# A nanobody against bacterial shikimate kinase

Target, shikimate kinase: MKKTIIISPGCGKTTLSKKYKKLIDIDSLLTKNEKIFLKKHFINGNFEKHLEKEYNILKNKIKNLNDELILLTNHPIQAEKYQLKIIGNYKLSRDNLEKILNDRKKGNDFFHNDITLITWYLNKDSIIFNSFSDLDKIIQKYI

Starting nanobody, numbered sequentially along the chain: DVQLQASGGGSVQAGGSLRLSCVASQNISSFFTMGWYRQVPGSQRERVALIAEDIRLYAGSVEGRFTISRDNAKNSIYLQMNNLKPEDSAVYYCRATSRRNYWGQGTQVTVSS

Predicted structure:
């Protein structure tokens, strides 16, 4: 059974997956065109169909991963959908998330900010961290 | 083309209450999110509250005092603002998101000490 650590968006999953060979960011398995396709279904307010289409794209890519790798996922629904063993669940503190999202407002990326907030809220059974440095220390326990 | 009409602003004493309304020109069930933002002159607009289906999110500074709600039959969202403080004084804007962001015109809230 493949393992996952849930880390809510906006927190440095890409940086961790570049730093540690054992970690794979789930979003890195998507091509640019696949990301564009999936975003279209979010914009149309079709979150359930977005999850279903994401699953159809990723199921075989995830199945083909080495079982010794740890997949970094965004929320518990992903972990359940791919039948992953959850070994950790983390999200950035609300105050620090709001700082990051306020900085991004100058880019007029309100839709992405809304997705990030909703994903953060839906991840209810998580351990709070306050910085990337804190998260990195936590993650070292799994390496 | 979507239009949002915000109303319900006014002047109140600290500790008072106001209810803001935002009426959409189309069925609000078609939006991904709706929300309330506020702006003090010289600052950026800040998120006050966001509503999406059963999810309601609030800025830390208003949590426990403000309540966002939705009435699909009236194509409206509301912001109930209780225990108002002088720092809540701002122009309040409603927002809706689907393929684009849509903004209402502001409604002024002024809270006196």
């Amino acid at each position: 059974m493949k393992k996952t650590i849930i880390i809510s968006p906006g927190c440095g999953k890409t940086t961790l997956s570049k730093k540690y060979k054992k970690l794979i960011d789930i979003d890195s398995l998507l091509t640019k065109n696949e990301k564009i396709f999936l975003k279209k279904h979010f914009i149309n307010g079709n979150f359930e169909k977005h999850l279903e289409k994401e699953y159809n794209i990723l199921k075989n890519k995830i199945k083909n991963l080495n079982d010794e790798l740890i997949l970094l996922t965004n929320h518990p629904i992903q972990a359940e959908k791919y039948q992953l063993k959850i070994i950790g669940n983390y999200k950035l503190s609300r105050d620090n998330l709001e700082k990051i999202l306020n900085d991004r407002k100058k880019g007029n990326d309100f839709f992405h900010n809304d997705i990030t907030l909703i994903t953060w809220y839906l991840n209810k059974d998580s351990i709070i961290f306050n910085s990337f440095s804190d998260l990195d220390k936590i993650i070292q326990k799994y390496i | 083309d979507v239009q949002l009409q915000a109303s319900g602003g006014g002047s109140v004493q600290a500790g008072g209450s106001l209810r803001l309304s935002c009426v959409a020109s189309q069925n609000i069930s078609s939006f991904f999110t709706m929300g309330w933002y506020r702006q003090v002159p010289g600052s950026q607009r800040e998120r006050v509250a966001l509503i999406a289906e059963d999810i309601r999110l609030y800025a830390g500074s208003v949590e426990g005092r403000f309540t966002i709600s939705r009435d699909n039959a009236k194509n409206s969202i509301y912001l109930q603002m209780n225990n108002l403080k002088p720092e809540d004084s701002a122009v309040y804007y409603c927002r809706a998101t689907s393929r684009r962001n849509y903004w209402g015109q502001g409604t002024q809230v002024t809270v006196s000490s």

All structures and binding effects described here were predicted by computation, not measured in experiments.

## 1. L57F

The change L57F, in the binder's CDR2, brought a large predicted loss. Leu57 had rested against the target's helical residues Leu117 and Tyr121, whereas the Phe57 candidate could not be placed reliably. A rigid aromatic ring may have been too bulky for this spot.

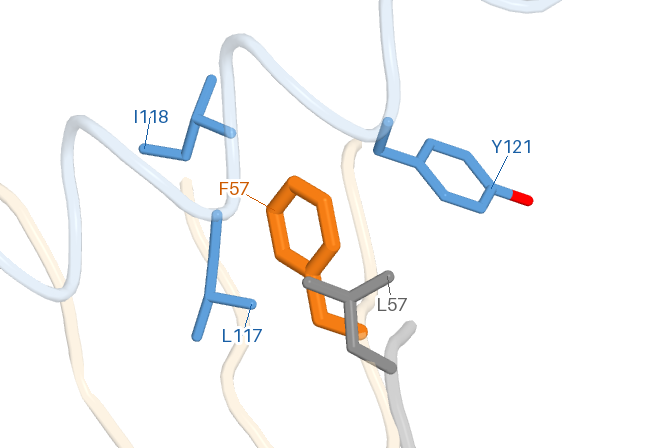
L57F beside target Leu117, Ile118 and Tyr121, with the old side chain gray, the new one orange and the target's residues blue. The close-ups each come from a single predicted structure, whose polar contacts are dashed; the description keeps to bonds found in a majority of the models.

## 2. T97V

With T97V in CDR3, the modelled interaction got weaker. Thr97 had only grazed target Phe111 and Asp114. Valine, which has a methyl in place of the hydroxyl, packed against Phe111, while binder Ile55 and Leu57 reached target Ile118. These added contacts did not explain the loss.

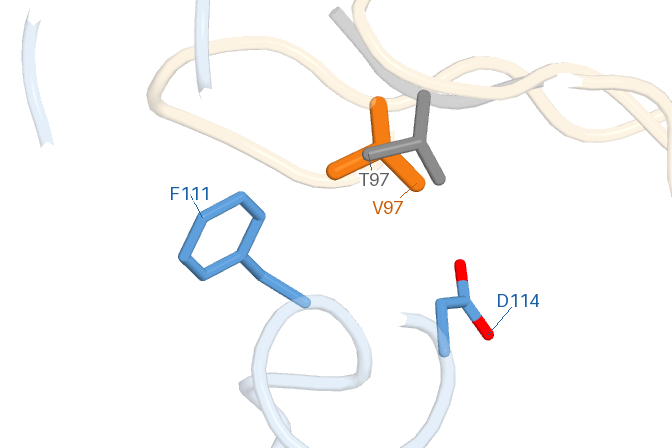
T97V with target Phe111 and Asp114.

## 3. Y58L

Y58L, in CDR2, left predicted binding about the same. Both residues hydrogen-bonded to target Arg94 through their backbone, which suggests that the side chain mattered little. The starting sequence remained the working design.

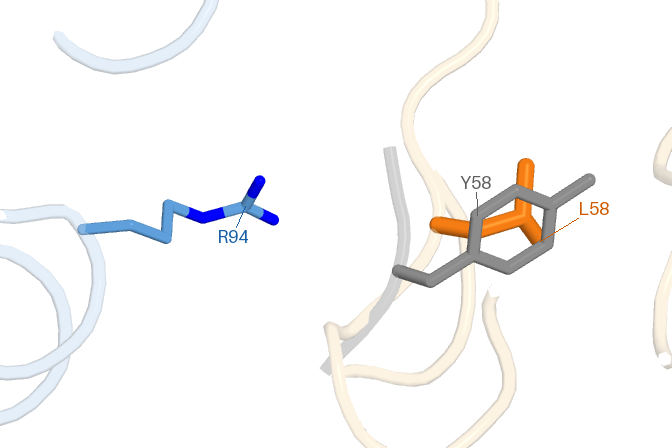
Y58L next to target Arg94.

## 4. T33Y

The CDR1 change T33Y produced a predicted gain. Thr33 had touched and hydrogen-bonded to target Asp114. Tyrosine preserved both interactions and extended across Phe111, Ile115 and Ile118, probably because it offers a broad nonpolar ring as well as a hydroxyl.

In the binder's framework, Tyr37 gained a hydrogen bond to Asp114, and Arg45 settled against target Asn108 and Phe110. Binder Phe32 lost contact with Ile118, as did binder Arg95 with Phe110. This candidate became the working design.

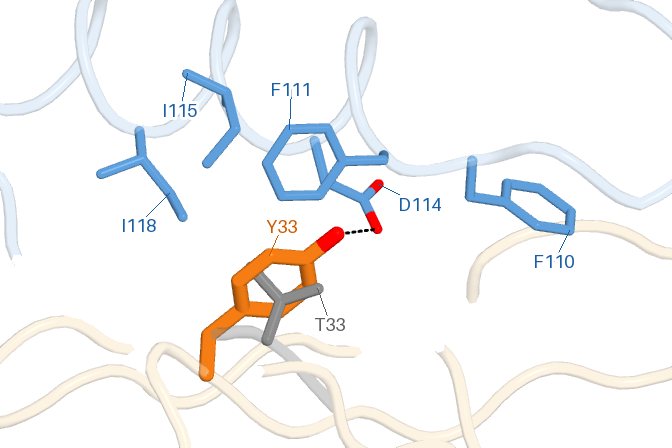
T33Y among target Phe110, Phe111, Asp114, Ile115 and Ile118.

## 5. R99H

No clear predicted gain or loss followed R99H in CDR3. Arginine and histidine alike only brushed target Ile43 and Asn44. Binder Ser98 formed a main-chain hydrogen bond with target Gly45, without evident benefit, and the change was not kept.

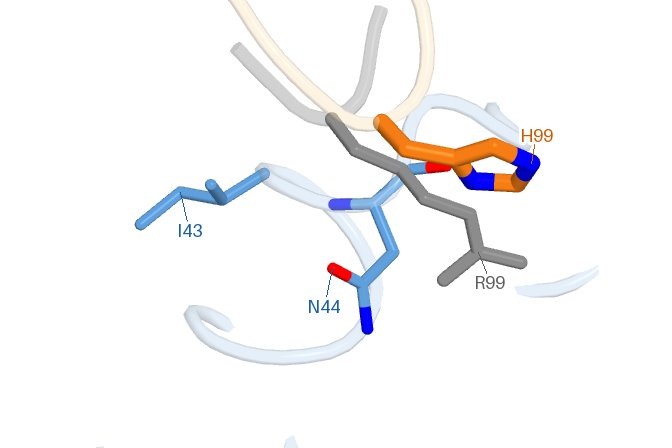
R99H near target Ile43 and Asn44.

## 6. R95Y

R95Y, also in CDR3, made the modelled interaction much weaker. Arg95 had formed a salt bridge with target Asp114, and with tyrosine no dependable binding arrangement emerged. Either removing the positive charge or inserting a stiff ring could have been responsible.

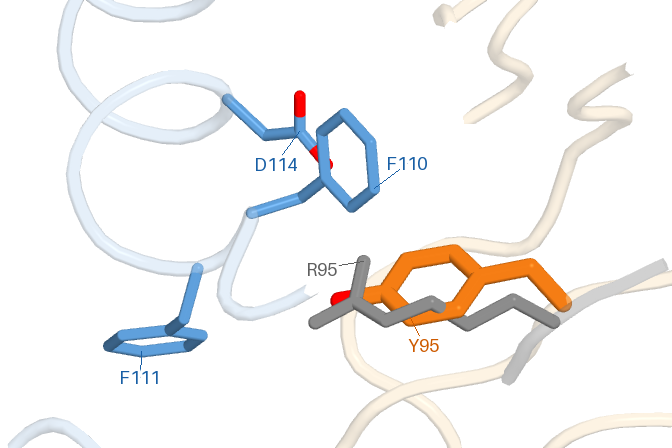
R95Y laid onto the earlier design's pose, with target Phe110, Phe111 and Asp114.

## 7. T97P

The modelled interaction grew stronger with T97P. Threonine in the working design lay against target Phe111, and proline touched Ile43 as well. Binder Phe32 and Ala52 gained contact with target Ile118, and binder Arg47 with Phe110. Since valine had brought a loss here, albeit before Tyr33 was present, proline's shape or its restraint of the CDR3 backbone seemed a likelier cause than hydrophobicity alone.

The salt bridge from binder Arg95 to Asp114 disappeared, so that pairing was apparently not indispensable. Pro97 joined Tyr33 in the working design.

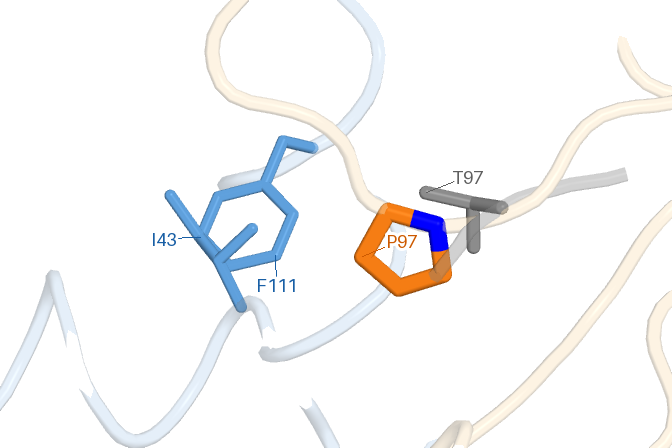
T97P with target Ile43 and Phe111.

## 8. L57I, R99S and R100N

Together, L57I in CDR2 and R99S and R100N in CDR3 gave a predicted gain. Ile57 covered target Leu117, Ile118 and Tyr121, just as leucine had. Ser99 only skimmed target Ile43, against which arginine had packed, and position 100 made no lasting contact before or after. Binder Tyr58 lost its backbone hydrogen bond to target Arg94.

The contacts offered no obvious explanation, and no single change could be credited. All three were carried into the working design.

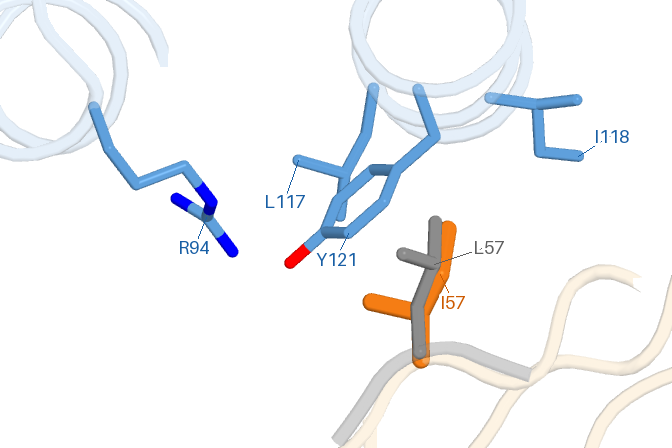
L57I with target Arg94, Leu117, Ile118 and Tyr121.

## 9. Y33E

A large predicted loss came with Y33E. Glutamate still touched target Ile115 and Ile118, but gave up tyrosine's contact with Phe111 and its packing and hydrogen bond with Asp114. Binder Phe32 also lost Ile115, and Pro97 lost Phe111. A carboxylate was probably unwelcome beside an acidic residue on an otherwise nonpolar patch.

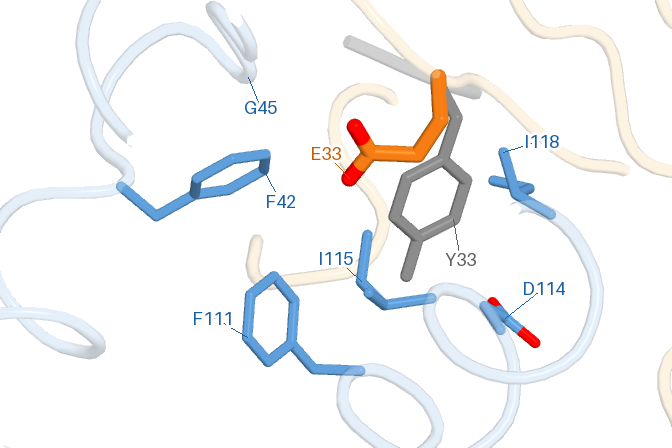
Y33E with target Phe42, Gly45, Phe111, Asp114, Ile115 and Ile118.

## 10. I55F

Predicted binding held roughly steady after I55F in CDR2. Phenylalanine kept isoleucine's contacts with target Tyr121 and Leu122 and added Ile118. However, binder Ala52 lost Ile118 and Tyr33 lost Ile115, while polar contacts appeared with target Glu98 and Arg94. The ring seemed to redistribute contacts with no net benefit, and Ile55 stayed.

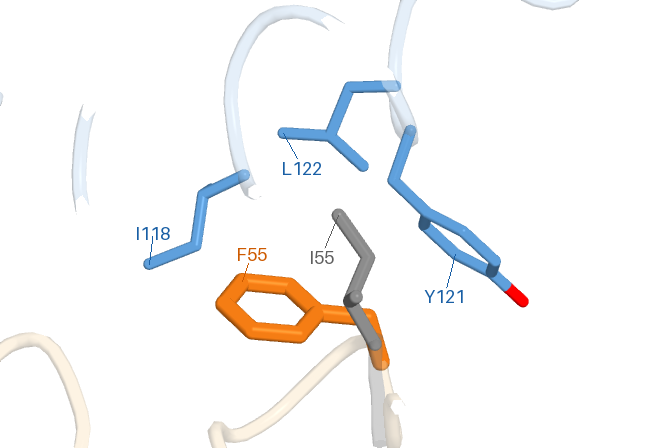
I55F against target Ile118, Tyr121 and Leu122.

## 11. F31I

F31I, in CDR1, was essentially neutral for the modelled interaction. Phe31 had lain on Gly45 in a target loop, whereas isoleucine made no persistent contact. That packing evidently contributed little, though the working design retained Phe31.

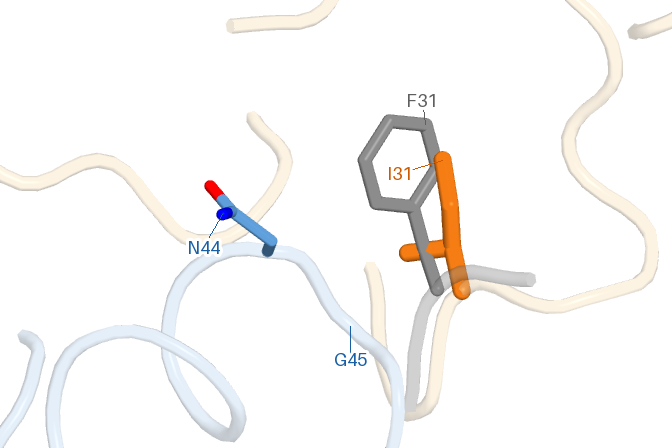
F31I near target Asn44 and Gly45.

## 12. Y33H

Y33H weakened the modelled interaction. Like tyrosine, histidine packed against target Phe111, Asp114, Ile115 and Ile118 and hydrogen-bonded to Asp114. Farther away, binder Arg45 and Trp103 lost contact with target Asn108. The smaller, more polar ring may have covered the same patch less effectively.

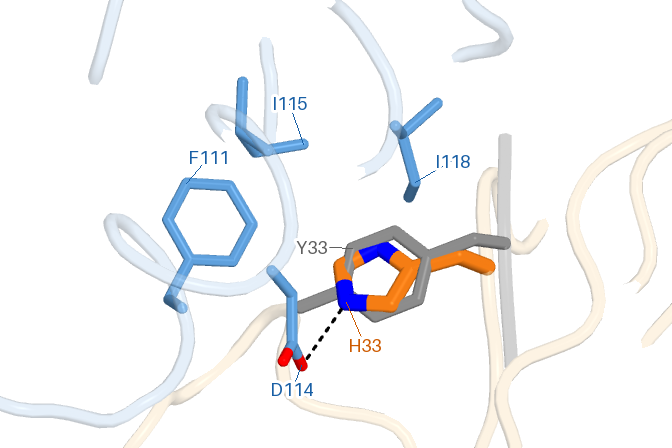
Y33H among target Phe111, Asp114, Ile115 and Ile118.

## 13. Y33E, L50A and I55Y

Combining Y33E in CDR1 with L50A and I55Y in CDR2 caused a large predicted loss. No trustworthy complex emerged to compare with the working design, in which Tyr33 and Leu50 both met target Asp114 and Ile118, and Ile55 met Tyr121 and Leu122. Y33E had been very costly alone and might have sufficed, so the effects of the other two changes remained unknown.

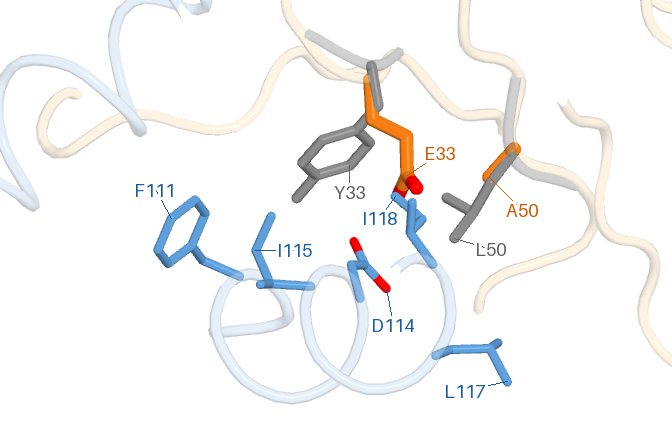
Y33E and L50A laid onto the earlier design's pose, with target Phe111, Asp114, Ile115, Leu117 and Ile118.

## 14. Y33L

The modelled interaction became far weaker with Y33L. Leucine kept tyrosine's packing against target Phe111, Asp114 and Ile118, but missed Ile115 and had no side-chain group to hydrogen-bond with Asp114. Binder Arg45 lost target Asn108 and Phe110, and Trp103 lost Asn108. Taken together, the variants at position 33 suggested that both a broad ring and a hydrogen-bond donor mattered.

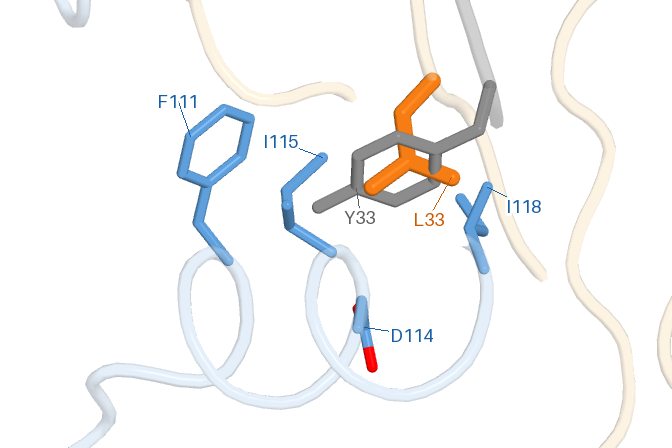
Y33L with target Phe111, Asp114, Ile115 and Ile118.

## 15. L50R

For L50R in CDR2, the result was a large predicted loss. Arginine formed a salt bridge with target Asp114 but abandoned leucine's packing against Asp114 and Ile118. Binder Tyr33 lost target Phe111 and Ile115, and binder Arg45 lost its backbone hydrogen bond to target Lys105. Despite some new contacts elsewhere, the long, charged side chain seemed to have disrupted the central packing.

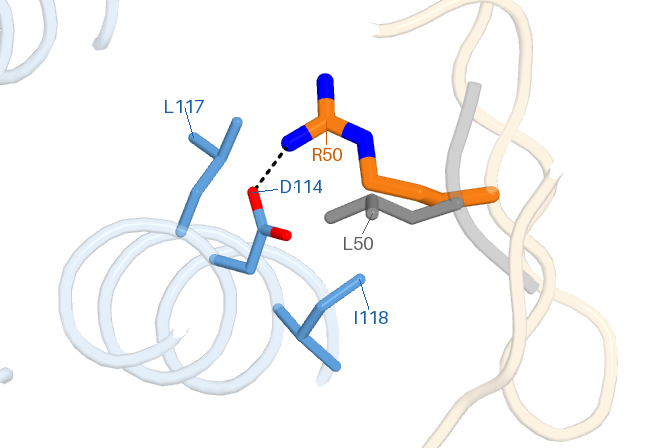
L50R beside target Asp114, Leu117 and Ile118.

## 16. S30Y

S30Y, in CDR1, made no appreciable difference to predicted binding. Serine had lightly touched Gly45 and Asn46 in the target loop, and tyrosine packed against Asn46. Extra contact at this polar margin apparently offered little, and Ser30 stayed.

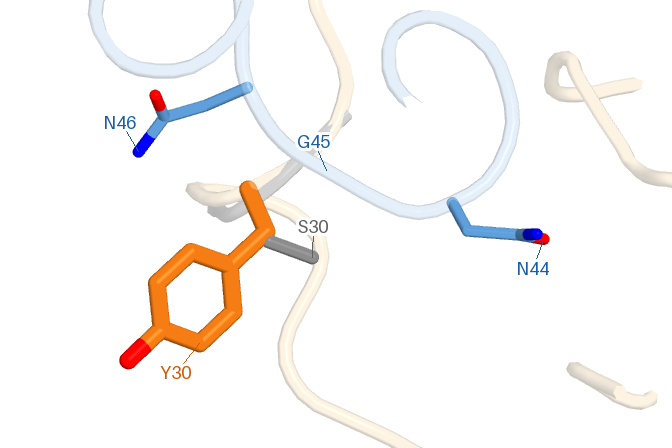
S30Y near target Asn44, Gly45 and Asn46.

## The final design

Candidate 8, carrying T33Y, L57I, T97P, R99S and R100N, was the best overall. It showed a large predicted gain over the start, and its interface was modelled with confidence.

Final nanobody: DVQLQASGGGSVQAGGSLRLSCVASQNISSFFYMGWYRQVPGSQRERVALIAEDIRIYAGSVEGRFTISRDNAKNSIYLQMNNLKPEDSAVYYCRAPSSNNYWGQGTQVTVSS

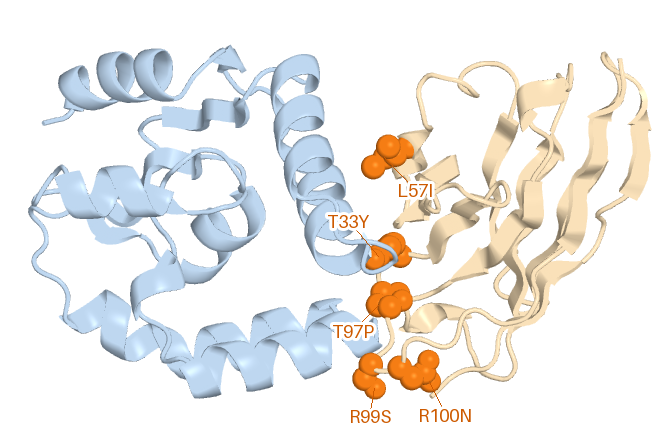
The whole final complex, with the target pale blue, the binder pale orange and side chains that differ from the start as orange spheres.

## What this target wants from a binder

The predictions favored close nonpolar packing along the target's helical surface from Phe110 to Leu122, with polar partners for Asp114. Tyrosine was the best residue tried at binder position 33, covering Phe111, Ile115 and Ile118 while hydrogen-bonding to Asp114. Proline was preferred at 97, against Phe111. Aliphatic side chains suited 50, over Asp114 and Ile118, and 57, over Leu117, Ile118 and Tyr121. Position 55 accepted isoleucine or phenylalanine against Tyr121 and Leu122.

Binder residues that were never varied completed the modelled interface. Phe32 lay against target Phe42, Phe47, Ile115 and Ile118. From the framework, Tyr37, Arg45 and Trp103 met Phe110, while Tyr37 and Arg47 supplied a hydrogen bond and a salt bridge to Asp114.

The predictions disfavored glutamate, leucine and, less severely, histidine at 33, along with arginine at 50, phenylalanine at 57, tyrosine at 95 and valine at 97. Single changes at 30, 31, 58 and 99 mattered little. Overall, they favored preserving the packing around Asp114 and Ile118 over adding a charge pair at its expense or more contact at the margins.